The binder covers a patch of a DUF4304 domain-containing protein from Mucilaginibacter where aromatic side chains on helices and loops surround polar residues on strands. It is a 77-residue helical minibinder, and it meets this surface mainly through its second helix, with help from its third.

The target sequence: MLTAKEKQNTFIKTYFKPILKQHGYLTNGQTWWKSRDELVTFINLQNFSWNTKNDVHFCFNIAIALNPNVKNHSKPSFFDSSIQLREKSFLTEIRKSQFHRNKTGYHILPSTPLEDFINEMRTDFEQHVLPTLEQLDTSSKCVTFFEGLDFWGDRFKNAVREAGLM

The starting binder: MMSKAVEKIAEQIYAKGDKELEKLKANGELNDSNLNKLFIKGQFVIFELAADHDEYEDEVIKALYDYLEKRAPELKQ

The two are predicted to dock like this:
Amino acid sequence: MLTAKEKQNTFIKTYFKPILKQHGYLTNGQTWWKSRDELVTFINLQNFSWNTKNDVHFCFNIAIALNPNVKNHSKPSFFDSSIQLREKSFLTEIRKSQFHRNKTGYHILPSTPLEDFINEMRTDFEQHVLPTLEQLDTSSKCVTFFEGLDFWGDRFKNAVREAGLM
Amino acid sequence: MMSKAVEKIAEQIYAKGDKELEKLKANGELNDSNLNKLFIKGQFVIFELAADHDEYEDEVIKALYDYLEKRAPELKQ
Repeated sequence: MLTAKEKQNTFIKTYFKPILKQHGYLTNGQTWWKSRDELVTFINLQNFSWNTKNDVHFCFNIAIALNPNVKNHSKPSFFDSSIQLREKSFLTEIRKSQFHRNKTGYHILPSTPLEDFINEMRTDFEQHVLPTLEQLDTSSKCVTFFEGLDFWGDRFKNAVREAGLM
Repeated sequence: MMSKAVEKIAEQIYAKGDKELEKLKANGELNDSNLNKLFIKGQFVIFELAADHDEYEDEVIKALYDYLEKRAPELKQ
């Protein structure tokens, strides 16, 4: 029987890395990035510090850096970003309510059927997160998409203005 | 009113943020870029703490935002 960590590693190797590569993302450790004309999109897998080999909790951080703020365009840093959200910010309201029921983002146990977990990830990422990020290919579209967020709406819009992109 | 659990989480966020901020000041590195980096790092901590305390997620996230708004004026000194 695979440990939870072994199941997570298999998920990353056999599904997550391949699908992100198919969508044009480059890999840097547990961070994937894709450069566009005005911005860089990041996806980061964050493991939680209390994880064990048989109890793995994690989430995905999604961030956007504006190209004028990117210090190294050949290997962009997640820390140049002007907005950072969890993956659930890109999911449907129904799916978000399921996260409240789960409480910890994504969770893998040795008993977790890996095929079912991968199918859950396929739904979340291929039907929601990745198509949305593909459409968010200009700073203007990002400003509109994020404008409803309480903290980030105005903050990101100001960052775009200060970067000279509006 | 904030629960005792959320108050303790908020205190941890403030203490860690203050410590990192003081390091930046001491090294002459307090600027917009490093504050943004500190905010990004703080969000990793918040998402982890929120995952541990799902019923307090909104309150924990608000505590981070309140801290950063409280500290934003320090670049103006």

All structures and outcomes here come from computation, not from experiment. Each variant is built on the best design so far, the incumbent, and compared with it.

In the binder's second helix, Glu48 lies against the target's Phe48, Ser49 and Trp50, hydrogen bonding to Ser49's side chain and backbone. Is binding predicted to be better with Glu48Ser?

Result: No, worse. Serine only grazes that loop, and the hydrogen bonds disappear. It is probably too short to stand in for the carboxylate.

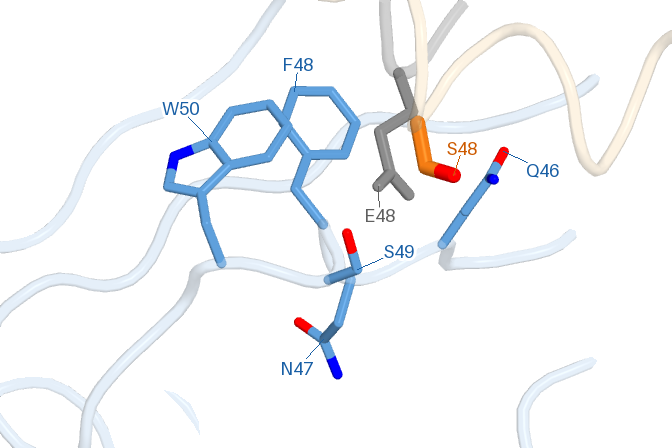
Glu48Ser beside the target's Phe48, Ser49 and Trp50, with the old side chain gray, the new one orange and target residues blue. These views use one predicted model apiece and draw its polar contacts as dashes; the text goes by what most predictions agree on, which may be fewer bonds.

Glu48Asp shortens the same Ser49-binding side chain by one carbon. Does predicted binding drop?

Result: No, it climbs. Aspartate keeps the hydrogen bonds to Ser49, and a backbone hydrogen bond to the target's Trp50 appears. The shorter acid likely fits the loop more snugly, with less flexibility to give up. This variant becomes the incumbent.

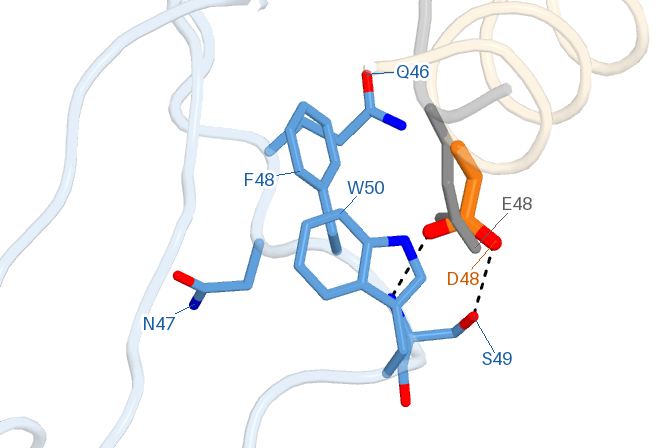
Glu48Asp with the target's Phe48, Ser49 and Trp50.

Ala51, in the loop after the binder's second helix, brushes the target's Phe48, Trp50, Lys103 and Thr104. Is the Ala51Val variant expected to bind less well than the incumbent?

Result: No, about as well. Valine rests against Trp50 and Thr104, but this added contact seems to be worth little. Alanine stays.

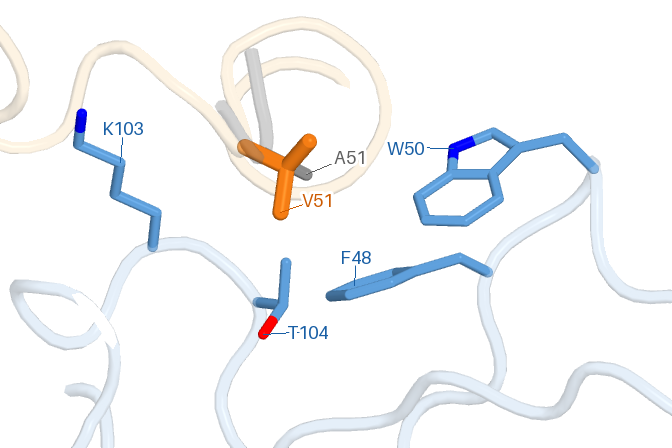
Ala51Val among the target's Phe48, Trp50, Lys103 and Thr104.

The binder's Asn36, in the second helix, hydrogen bonds to the target backbone at Phe79 and Ser81. Is the Asn36Ser variant going to bind worse in the model?

Result: Yes, much worse. Serine hardly reaches Ser81 and makes neither bond, and the binder's Ser33 loses its hydrogen bond to the target's Lys71. The amide's reach and geometry appear to anchor this end of the helix.

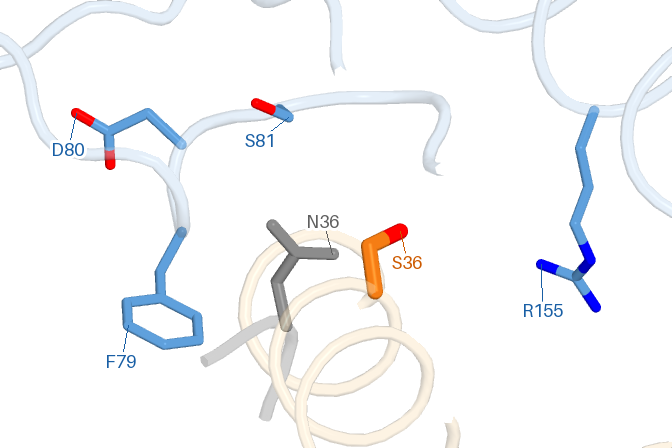
Asn36Ser next to the target's Phe79, Asp80 and Ser81.

Ala50, at the end of the binder's second helix, has no lasting contact with the target. How does Ala50Leu affect the computed favourability of binding?

Result: It goes up. Leucine also stays clear of the target, but nearby the binder's Ala51 settles against Thr104, Asp54 meets Lys103, and Glu55 forms a salt bridge with that same target lysine. Leucine may help by repositioning the binder's loop. It joins Asp48 in the incumbent.

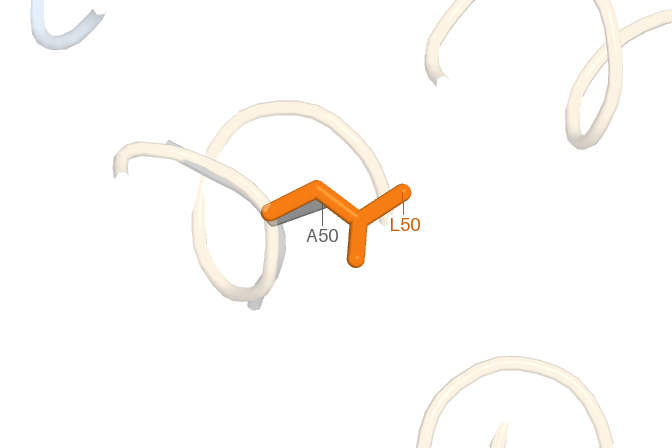
Ala50Leu, with no target residue close enough to draw.

Asp18 sits in the binder's first helix, away from the interface. If we swap in Asp18Leu, is the binder predicted to hold on any differently?

Result: Yes, it holds on better. Leucine makes no steady target contact either. Elsewhere, the binder's Tyr65 gains the target's Trp152, while its Phe39 leaves Phe151 and Trp152. These trades do not clearly explain the gain, which may come from a steadier binder fold. Leu18 is carried forward.

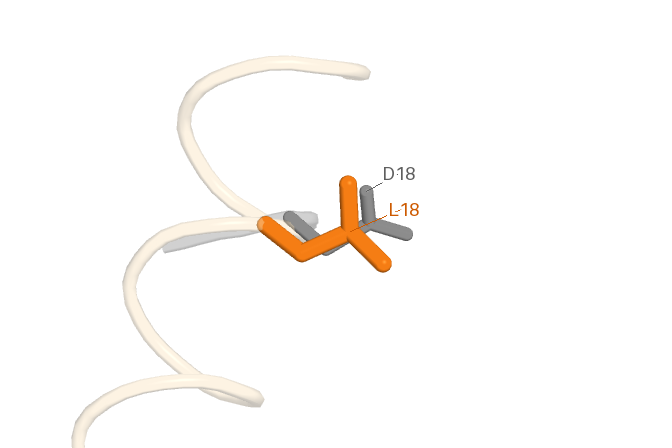
Asp18Leu, with no target residue near enough to show.

The binder's Phe47, in the second helix, lies across Asn61 and Arg86 on the target's strands. Does the model expect better binding with Phe47Glu?

Result: No, far worse. Glutamate still touches Arg86 but forms no salt bridge and loses Asn61. A nearby arginine can make an acid look attractive, yet this spot seems to need the broad face of a ring.

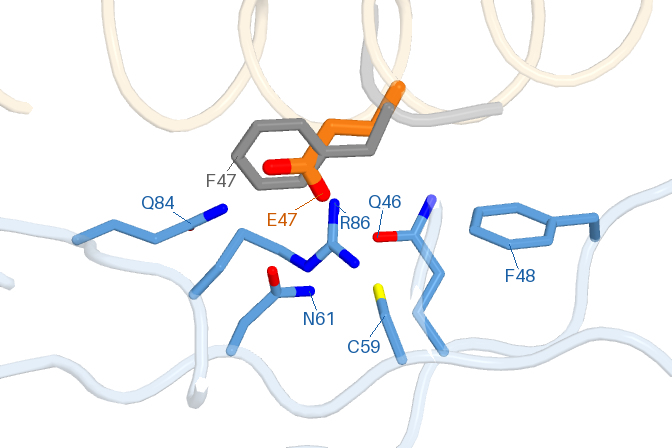
Phe47Glu over the target's Cys59, Asn61 and Arg86.

Asn36Leu puts a hydrophobic side chain of similar size where the binder hydrogen bonds to the backbone of the target's Phe79 and Ser81. Does computed binding fall?

Result: Yes, sharply. Leucine finds no stable contact and cannot supply those bonds. Taken with serine, this suggests that neither size nor polarity alone replaces the amide.

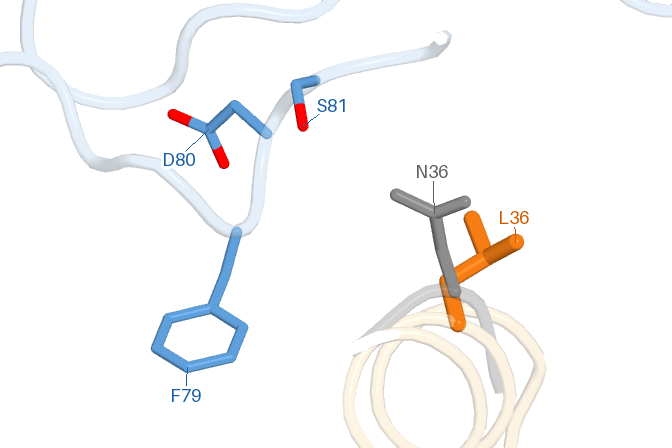
Asn36Leu beside the target's Phe79, Asp80 and Ser81.

Phe47Tyr adds a hydroxyl to the binder ring that covers the target's Asn61 and Arg86. Is this variant predicted to bind less well than the incumbent?

Result: No, roughly as well. Tyrosine keeps both contacts and also reaches the target's Cys59. The ring probably does the work, with the hydroxyl merely tolerated. Phenylalanine remains.

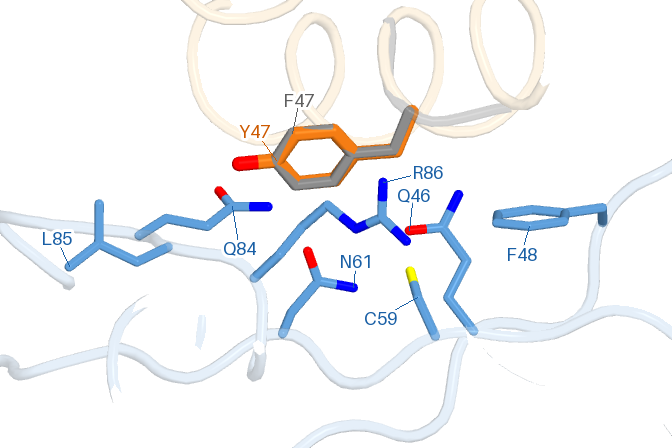
Phe47Tyr with the target's Cys59, Asn61 and Arg86.

Lys37, in the binder's second helix, leans on the target's Phe79. Is Lys37Asp expected to bind worse?

Result: Yes, by a wide margin. Aspartate only skims Phe79 and the target's Lys71, gaining no salt bridge. It likely lacks the length to cover the ring and brings a negative charge close to it.

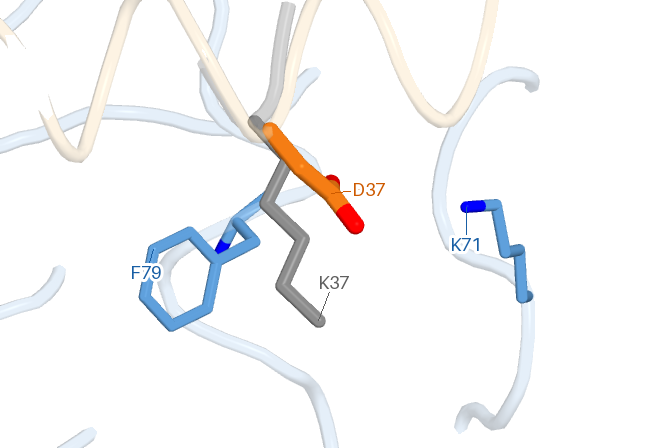
Lys37Asp near the target's Lys71 and Phe79.

From the same helix, the binder's Phe44 nestles among the target's Gln46, Asn61, Phe78 and Phe79, with a backbone hydrogen bond to Gln46. What does Phe44Glu do to the modelled favourability of binding?

Result: It goes down steeply. The Gln46 contacts survive, but those with Asn61 and both phenylalanines vanish. A charged side chain is presumably a poor filling for this partly aromatic pocket.

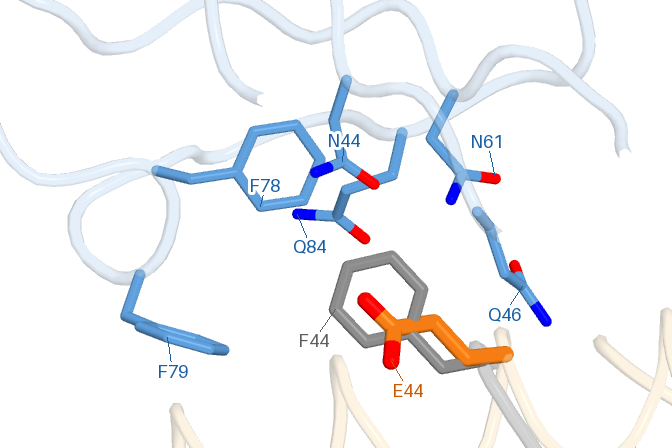
Phe44Glu among the target's Gln46, Asn61, Phe78 and Phe79.

Asp52, in the loop between the binder's second and third helices, only just reaches the target's Asn102. With Asp52Ala, does the predicted grip change?

Result: Yes, it weakens greatly. Alanine has no persistent target contact, but losing so faint a touch does not explain the drop. Aspartate may help shape the binder's own loop.

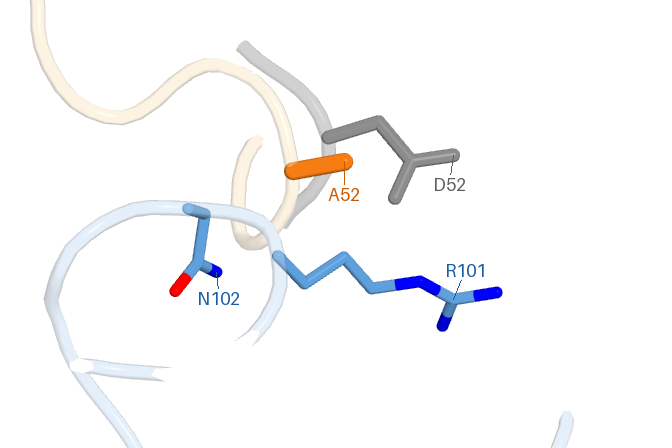
Asp52Ala near the target's Arg101 and Asn102.

Lys37Gln makes the binder side chain resting on the target's Phe79 neutral. Is binding predicted to improve?

Result: No, it is about the same. Glutamine still lies against Phe79, which suggests that reaching the ring matters more than carrying a positive charge. The incumbent keeps lysine.

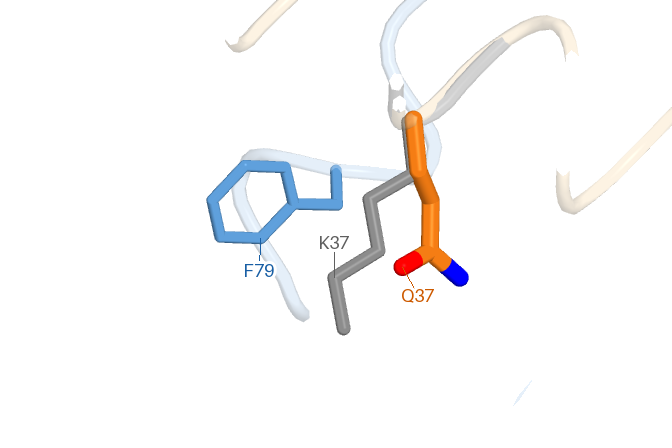
Lys37Gln against the target's Phe79.

The binder's Asp48 touches the target's Phe48 and hydrogen bonds with Ser49 and Trp50. Does modelled binding drop with Asp48Arg?

Result: Yes, heavily. Arginine lies against the target's Gln46, only a backbone hydrogen bond to Ser49 links it to the loop, and the whole binder shifts. Its Asn36 loses the target's Phe79 and Ser81, and its Lys37 comes off Phe79. A long, positive side chain apparently cannot fit where a compact acid accepts hydrogen bonds.

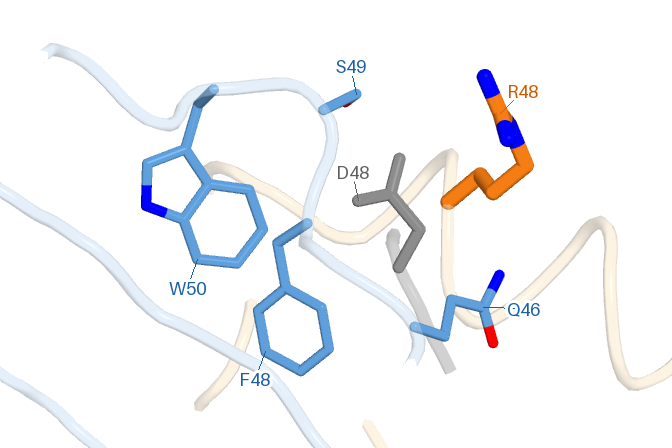
Asp48Arg with the target's Gln46, Phe48, Ser49 and Trp50.

Phe44Tyr adds a hydroxyl to the binder ring seated among the target's Gln46, Asn61, Phe78 and Phe79. Is it expected to bind less well than the incumbent?

Result: Yes, less well, though the loss is smaller than with glutamate. Tyrosine retains Gln46 and Phe78 but gives up Asn61 and Phe79. Unlike the site under the binder's Phe47, this pocket seems unable to take a hydroxyl without unseating the ring.

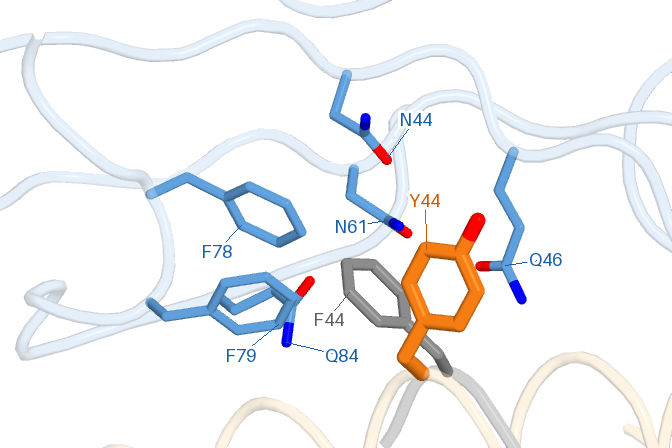
Phe44Tyr among the target's Gln46, Asn61, Phe78 and Phe79.

With Leu18 and Leu50 in place, the binder's Ala51 now rests on the target's Phe48 and Trp50. In this setting, is Ala51Val going to bind worse in the model?

Result: No, about equally. Valine keeps those contacts and adds the target's Thr104, again for no clear benefit. This edge of the interface seems to accept either small side chain, and alanine stays.

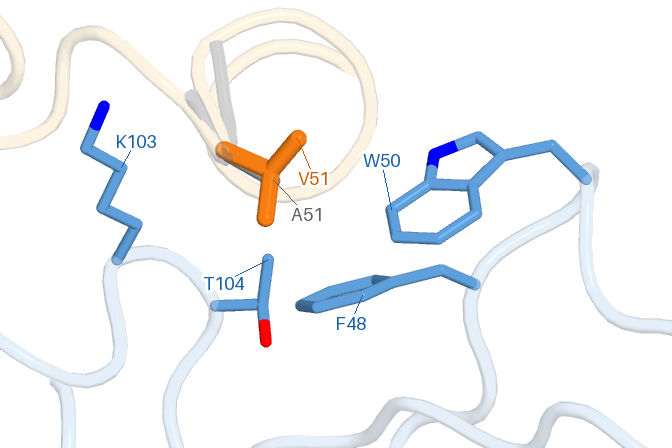
Ala51Val beside the target's Phe48, Trp50 and Thr104.

The best design overall carries Asp18Leu, Glu48Asp and Ala50Leu. It is predicted to bind far better than the starting design, with a confidently modelled interface.

Its sequence: MMSKAVEKIAEQIYAKGLKELEKLKANGELNDSNLNKLFIKGQFVIFDLLADHDEYEDEVIKALYDYLEKRAPELKQ

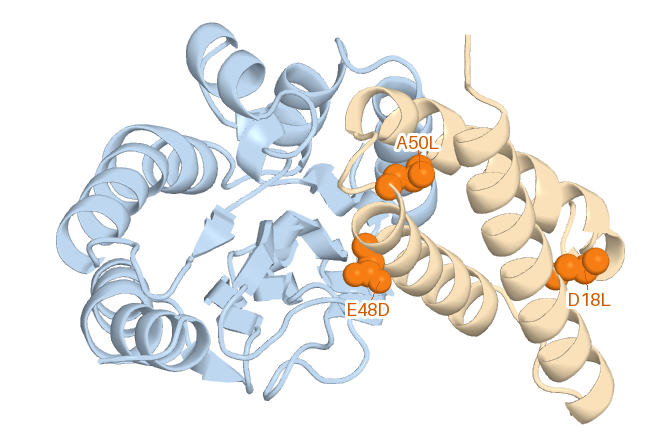
The final complex, with the target pale blue, the binder pale orange and the side chains that differ from the start as orange spheres.

The predictions favor a binder whose second helix has aromatic rings in the middle and precise hydrogen bonds toward either end. Binder position 44 prefers phenylalanine against the target's Phe78 and Phe79, while position 47 takes phenylalanine or tyrosine over Asn61 and Arg86. Position 36 wants asparagine for the target backbone at Phe79 and Ser81, and position 48 wants an acid, preferably aspartate, for the Ser49 loop. Position 37 needs enough length to lie on Phe79, as lysine and glutamine have.

Beyond that core, the predictions favor leucine at binder positions 18 and 50 and aspartate at 52, probably for indirect reasons, and accept alanine or valine at 51. The third helix sets acids against the target's Arg86, Lys88 and Arg155, and Tyr65 against Phe151 and Trp152, though no variant tests these directly. The substitutions to avoid in the binder are acids at 37, 44 or 47, tyrosine at 44, serine or leucine at 36, serine or arginine at 48, and alanine at 52.